Client: The target is L-dopachrome isomerase from Hydroidolina.

Target sequence: MPHLKIRTTQPASDFDQEFFDQITDAIAAVNNKPKSYFLIDLKGDQKMSFGGTMGKVAHVTFSSIGKINAEMNAKCATAIFKSLNAKGVPSDRIYIEFRDLSRENTAWNNKLFSQ

Starting nanobody: QVQLVESGGGLVQAGDSLRLSCAASGRTFLVYSMGWFRQALGKEREFVAVINWLDDKTYYTDSVKGRFTISRDNAKNTVYLQMNSLKPEDTAVYYCARERKPTTSDSGWEKRFHYWGQGTQVTVSS

Here is the predicted structure of the unmutated complex.
Amino acid sequence: MPHLKIRTTQPASDFDQEFFDQITDAIAAVNNKPKSYFLIDLKGDQKMSFGGTMGKVAHVTFSSIGKINAEMNAKCATAIFKSLNAKGVPSDRIYIEFRDLSRENTAWNNKLFSQ
Amino acid sequence: QVQLVESGGGLVQAGDSLRLSCAASGRTFLVYSMGWFRQALGKEREFVAVINWLDDKTYYTDSVKGRFTISRDNAKNTVYLQMNSLKPEDTAVYYCARERKPTTSDSGWEKRFHYWGQGTQVTVSS
């Protein structure tokens, strides 16, 4: 269950299926999660402020059942920073949160992953 | 679809330098390792240099170590090969290449590069 959530000031129209496919490919290469389980959502055109200035900001959450640790997170973060830098968001205006979910607290297809 | 276009080749004298460029269409460089290969007349295409997408580590075939430098500019979707101290044995068609999909491995590059440019000729005269 890999879930990538991106909120950004950048225009939503700048993010297409190619962007989603490339960032999926990169993260899956790092953590070996099946690409068919990736849920990616993006909200562009958001009003956001970082350090008292508006514009050129992103907030990212990556959630997964397992494969959340310092080594994996650093590699996934590289892929995310590169992808957003290409969209005009500087790395010092991006926060990325990594969340390690438990199987009993995650559901899909009418079941908990613990079931 | 991936399109790679090499430029910067030409005829030079031994000891000269050349800089090859490879421009990609779209966003093909961001999360893909890139490489340079070459093929001399009558020989198989051989690995020259690779730059890894994740950590920007570079790898070179032994005959070019210390003379060639691969680099990339993600903002321009361009990869470069700086070739210094050129020798007649460097004469070949040089190809830019991209991996089919991202990998984190440090070896086996010849089997992982599936998208190729048209090539640019480098000729080094004595």
């Amino acid at each position: 269950m890999p879930h990538l959530k991106i909120r950004t000031t950048q225009p939503a129209s700048d993010f297409d299926q190619e962007f989603f496919d490339q960032i999926t490919d990169a993260i899956a290469a790092v953590n070996n999660k099946p690409k068919s389980y990736f849920l990616i959502d993006l909200k562009g055109d958001q009003k956001m402020s970082f350090g008292g200035t508006m514009g050129k900001v992103a907030h990212v959450t990556f959630s997964s059942i397992g494969k959340i640790n310092a080594e994996m997170n650093a590699k996934c973060a590289t892929a995310i920073f590169k992808s957003l830098n290409a969209k005009g968001v500087p790395s010092d205006r991006i926060y990325i949160e990594f969340r390690d979910l438990s199987r009993e607290n995650t559901a899909w297809n009418n079941k908990l992953f613990s079931q | 679809q991936v399109q790679l276009v090499e430029s910067g080749g030409g005829l030079v004298q031994a000891g000269d330098s050349l800089r090859l460029s490879c421009a990609a269409s779209g966003r093909t460089f961001l999360v893909y390792s890139m490489g340079w290969f070459r093929q001399a007349l009558g020989k198989e295409r051989e690995f020259v240099a690779v730059i890894n997408w994740l950590d920007d580590k570079t790898y070179y075939t032994d005959s070019v170590k210390g003379r060639f430098t691969i680099s990339r500019d993600n903002a321009k979707n361009t990869v470069y090969l700086q070739m210094n101290s050129l020798k007649p044995e460097d004469t070949a068609v040089y190809y830019c290449a991209r991996e089919r999909k991202p990998t984190t491995s440090d070896s086996g590059w010849e089997k992982r590069f599936h998208y190729w440019g048209q090539g640019t000729q480098v000729t080094v005269s004595s």

Consultant: Every structure and binding outcome here is computed, not measured.

Client: Numbering sequentially, nanobody W53 in CDR2 packs against target A26 and A79 and hydrogen-bonds through its backbone to K82. P102 in CDR3 rests on target D25 and A26. What's the binding outcome of W53Q/P102V?

Consultant: A large predicted reduction, with no reliable pose. Glutamine probably cannot cover the small target alanines as tryptophan does, though losing the rigid proline may also matter.

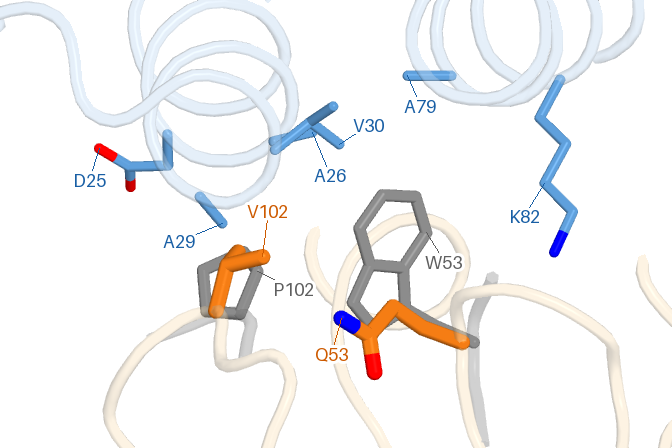
W53Q/P102V overlaid on the earlier pose near target D25, A26, A79 and K82, with old side chains gray, new ones orange and target residues blue. In every panel, a dashed line is a polar contact in that particular model; only those that persist from model to model count as bonds in the text.

Client: L30 in CDR1 packs against target A86. Does L30D/P102N bind less or more avidly than the baseline?

Consultant: Far less avidly, in the prediction, and its placement is uncertain. Both replacements put polar groups where nonpolar ones met alanines, which may be costly.

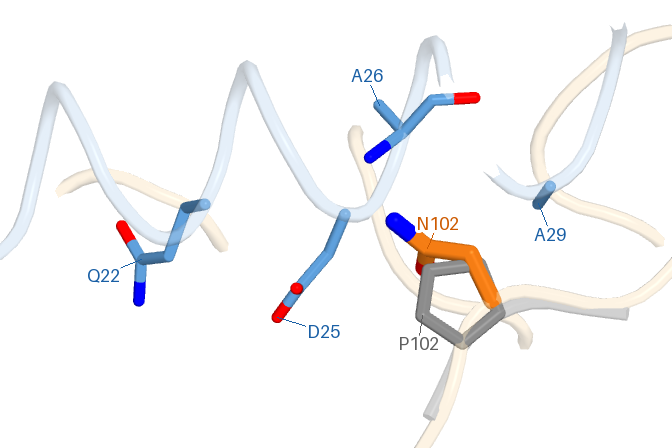
P102N near target Q22, D25, A26 and A29.

Client: In CDR1, T28 grazes target Q22, and Y32 grazes Q22 and D25. Predict the consequence of T28E/Y32W for engagement.

Consultant: Probably weaker engagement. No dependable pose emerges, so added charge near target D25 and extra bulk are only possible explanations.

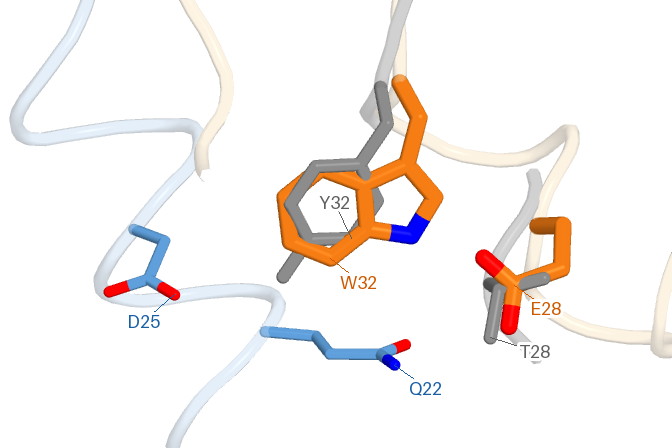
T28E/Y32W near target Q22 and D25.

Client: R27 in CDR1 brushes target E18 and Q22, and K101 in CDR3 brushes target K35. Is R27S/W53V/K101T deleterious?

Consultant: Yes, severely, by the prediction, with no settled pose. Losing tryptophan's broad ring is a plausible cause, but two positive charges also disappear.

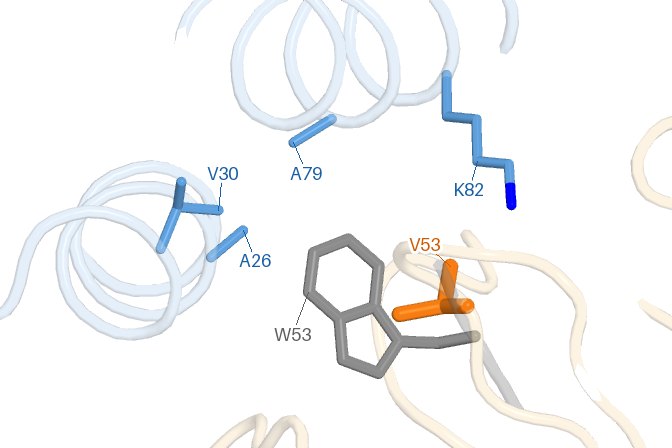
W53V near target A26, V30, A79 and K82.

Client: D56 in CDR2 forms a salt bridge with target K82. What comes of L30F/Y32I/D56F?

Consultant: A large predicted reduction, again without a trustworthy pose. Phenylalanine cannot form that bridge, but the two CDR1 replacements could equally be responsible.

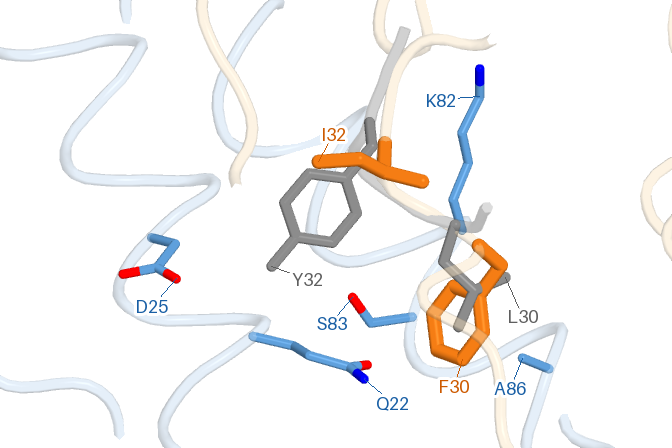
L30F/Y32I near target Q22, D25, K82 and A86.

Client: Does R27G/W53L, changing the residues beside target E18 and over A26 and A79, bind less or more avidly?

Consultant: Much less avidly, as modelled, and the pose is unresolved. Glutamine, valine and leucine at 53 all accompany large losses, suggesting that tryptophan's shape matters, though none is tried alone.

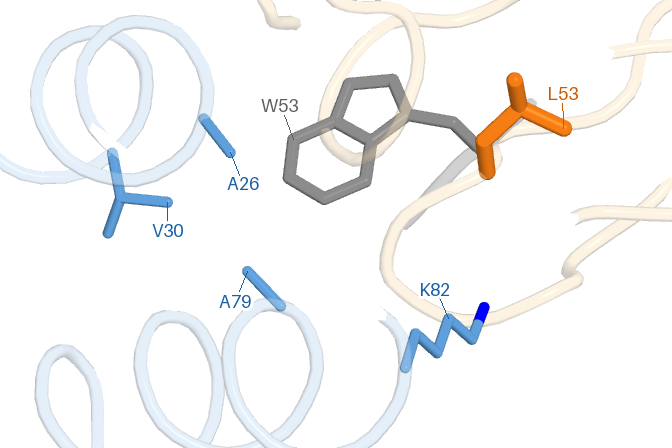
W53L near target A26, V30, A79 and K82.

Client: V31 in CDR1 packs against target A26, as P102 does. What do you expect from V31Y/Y32F/P102A?

Consultant: Probably weaker engagement, with no convincing pose. Tyrosine may crowd the target helix, or alanine may loosen CDR3. The original remains the baseline.

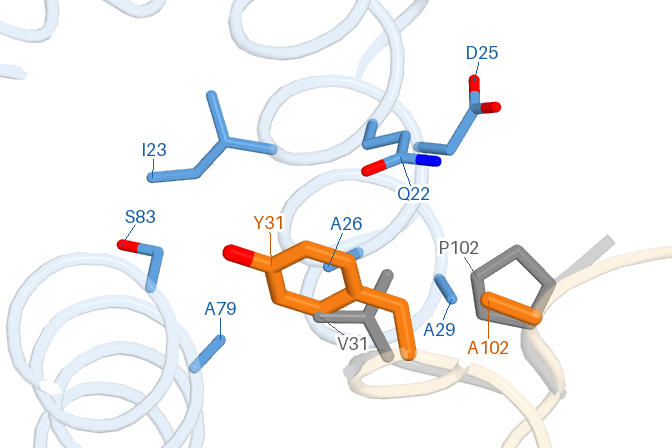
V31Y/P102A near target Q22, D25, A26 and A79.

Client: In CDR3, T104 grazes target A29, while H114 makes no lasting contact. Is T104Y/H114G deleterious?

Consultant: No, it is predicted to help, and becomes the baseline. Y104 still only grazes A29, and G114 has no steady partner. Nanobody V31 trades target A26 for K82, L54 gains target V30, and D56 loses its salt bridge. The binder may be settling differently; the replacements' own contacts don't explain the gain.

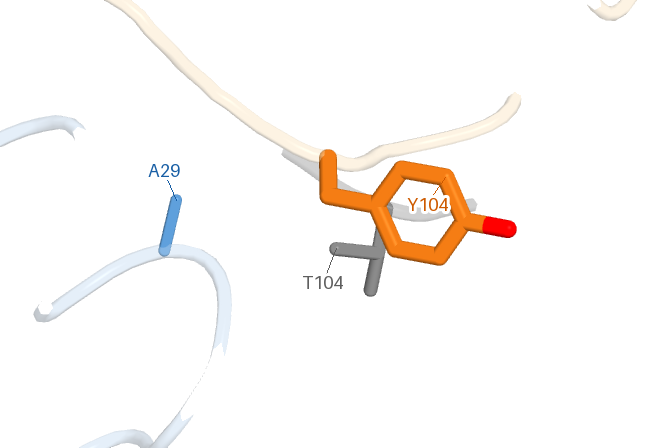
T104Y beside target A29.

Client: With L30 against target A86 and Y104 skimming A29, what's the outcome of L30N/Y104I?

Consultant: A predicted improvement, and both carry forward. N30 packs against target K82 and hydrogen-bonds to its backbone, while I104 just brushes A29. Nanobody V31 regains target A26 and leaves Q22. Asparagine's amide can donate a bond that leucine's side chain cannot, which may contribute.

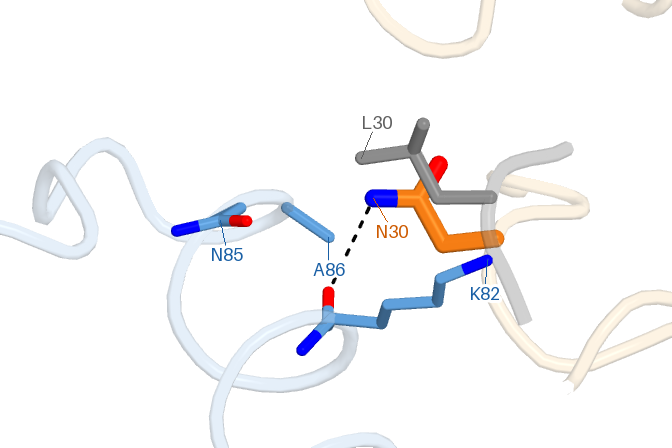
L30N near target K82, N85 and A86.

Client: Now T28 grazes target A86, Y32 packs against and hydrogen-bonds to Q22, and L54 in CDR2 covers target V30, K75 and T78. Does T28S/Y32R/L54A bind less or more avidly?

Consultant: Far less avidly, the prediction says, with no credible pose. Alanine probably leaves that patch uncovered, and the ring against Q22 goes too.

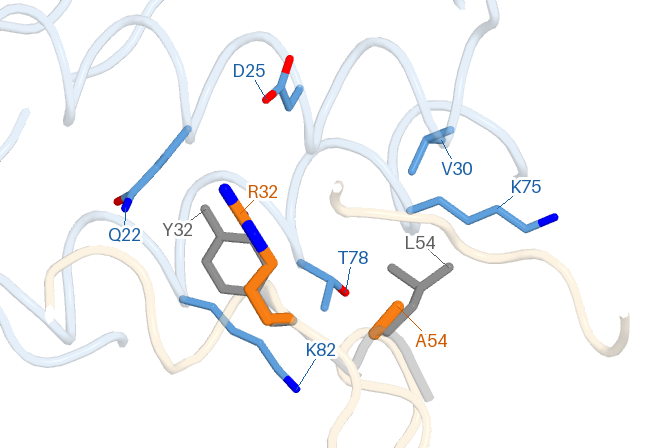
L54A/Y32R overlaid on the earlier pose near target Q22, V30, K75 and T78.

Client: Neither N52 in CDR2 nor F113 in CDR3 touches the target consistently. Predict the consequence of N52R/F113M.

Consultant: Probably stronger engagement, making this the baseline. Neither new residue makes steady contact, but nanobody I104 now packs against target A29. Any effect is presumably indirect, perhaps through loop shape.

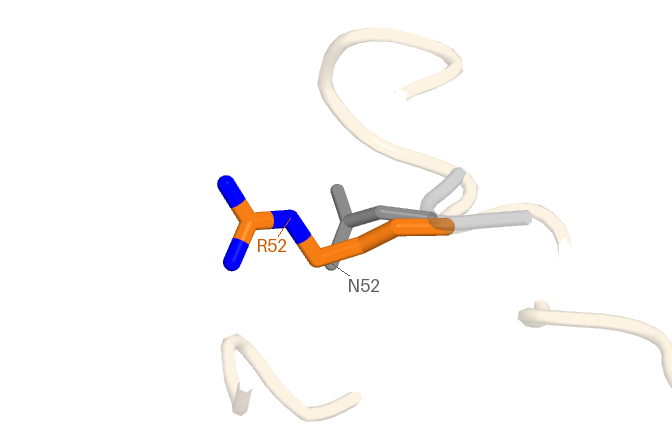
N52R, with no target residue close enough to draw.

Client: N30 bonds to target K82's backbone, and I104 packs against target A29 and V30. Is N30I/I104T deleterious?

Consultant: Yes, strongly so in the model. I30 packs against K82 and A86 without the hydrogen bond, T104 only grazes A29, and nanobody Y32 loses its bond to target Q22. Lost hydrogen bonds and thinner packing at 104 probably both count.

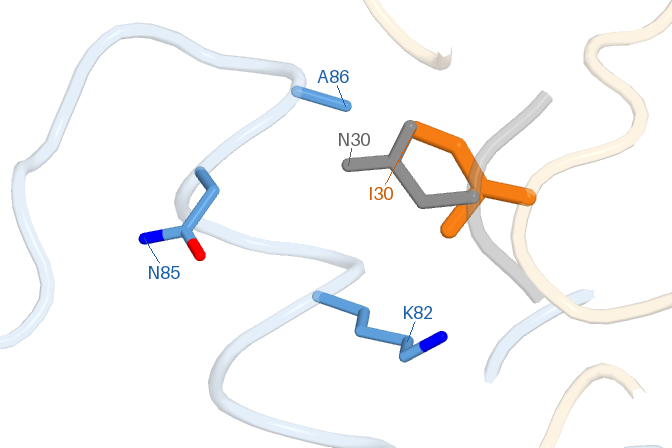
N30I near target K82, N85 and A86.

Client: Y32 bonds to target Q22, and I104 covers A29 and V30. What's the outcome of Y32R/I104N?

Consultant: A large predicted reduction. R32 finds no steady partner, and N104 merely brushes target A29 and K75, although nanobody L54 picks up target V30. An amide seems poorly suited to this nonpolar patch, and Q22 loses its partner too.

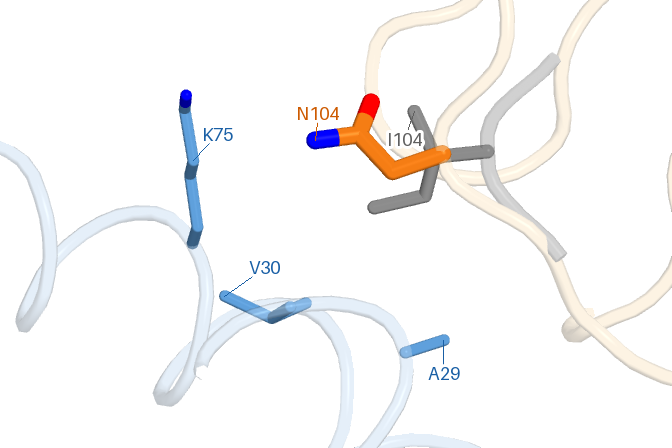
I104N near target A29, V30 and K75.

Client: N30 holds target K82, and L54 packs against target K75 and T78. Does N30P/L54F bind less or more avidly?

Consultant: Less avidly, as computed. F54 keeps both contacts; P30 packs against K82 and A86 but cannot donate a hydrogen bond. Nanobody Y32 loses its bond to target Q22, and I104 its packing against A29. Proline may be distorting CDR1, though the pair cannot be separated.

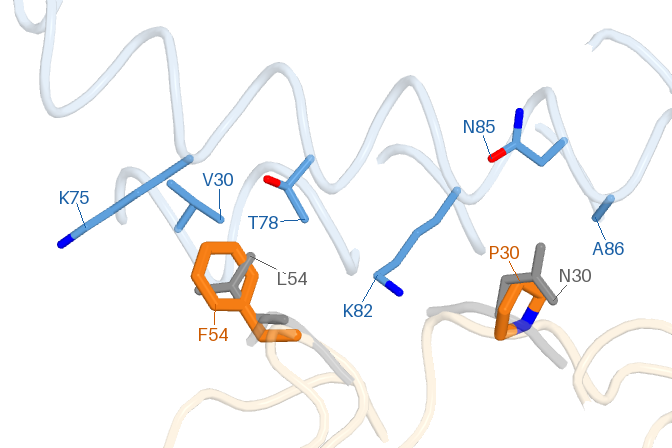
N30P/L54F near target K75, T78, K82 and A86.

Client: Starting again from N30 on target K82 and I104 on A29 and V30, what do you predict for N30L/I104N?

Consultant: Probably weaker engagement. L30 packs against K82 and bonds to it through its own backbone, while N104 only skims target A29 and K75. Nanobody L54 gains target V30, but V31 loses A26. Giving up isoleucine's packing and asparagine's side-chain bond could explain it.

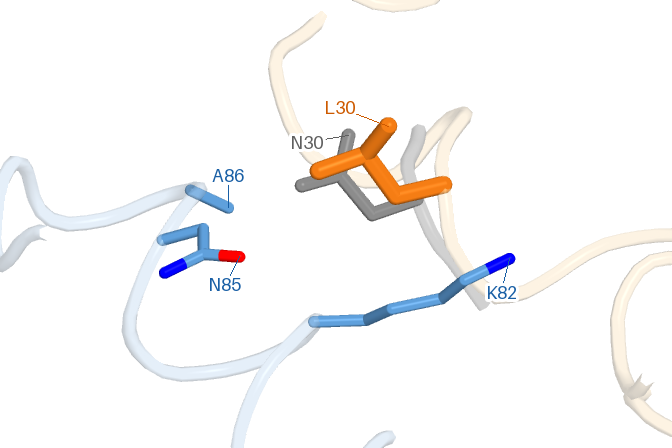
N30L near target K82, N85 and A86.

Client: R27 now forms salt bridges with target D16 and E18 and packs against E18. Y32 bonds to target Q22, and L54 meets K75 and T78. Is R27T/Y32F/L54F deleterious?

Consultant: No, it is predicted to be advantageous, and is kept. T27 has no steady contact, F32 packs against Q22, and F54 covers target V30, K75 and T78. Nanobody N30 adds target A86. Broader packing apparently outweighs the lost salt bridges and hydrogen bond, though no single replacement can claim credit.

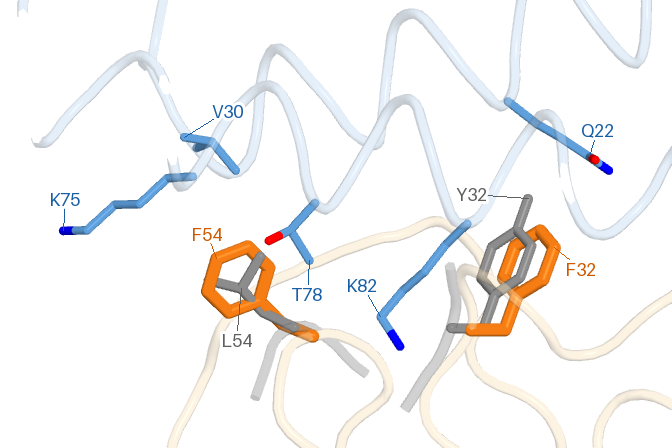
Y32F/L54F near target Q22, V30, K75 and T78.

Client: Which design is best overall?

Consultant: This last one, carrying R27T/L30N/Y32F/N52R/L54F/T104I/F113M/H114G. It is predicted to bind far better than the start, with a confidently modelled interface.

Final sequence: QVQLVESGGGLVQAGDSLRLSCAASGTTFNVFSMGWFRQALGKEREFVAVIRWFDDKTYYTDSVKGRFTISRDNAKNTVYLQMNSLKPEDTAVYYCARERKPTISDSGWEKRMGYWGQGTQVTVSS

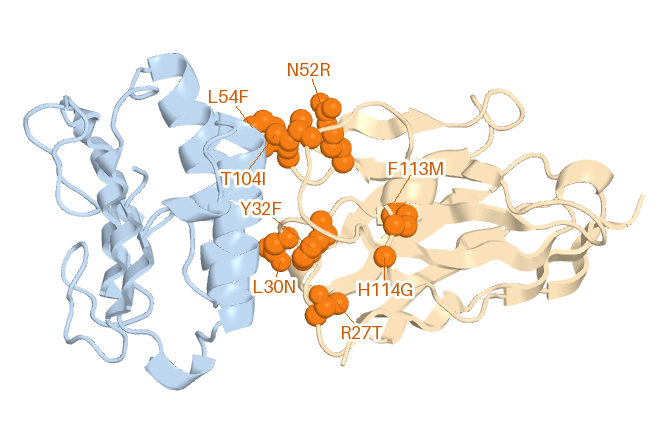
The final complex, with the target pale blue, the binder pale orange and side chains that differ from the start as orange spheres.

Client: What does this target want from a binder?

Consultant: The predictions favor mostly nonpolar coverage of its helical surface at Q22–V30 and K75–A86. Keep nanobody W53 over target A26, A79 and K82, with compact V31 and P102 against A26. Target V30, K75 and T78 suit a large hydrophobic residue at binder position 54, A29 and V30 suit isoleucine at 104, and Q22 suits phenylalanine or tyrosine at 32. Asparagine at binder position 30 supplies a hydrogen bond to target K82's backbone, while the salt bridges from 27 and 56 appear dispensable.

The predictions disfavor smaller residues at 53, replacing P102, alanine at 54, arginine at 32, and small polar residues at 104. Every design combines replacements, so these preferences remain inferences.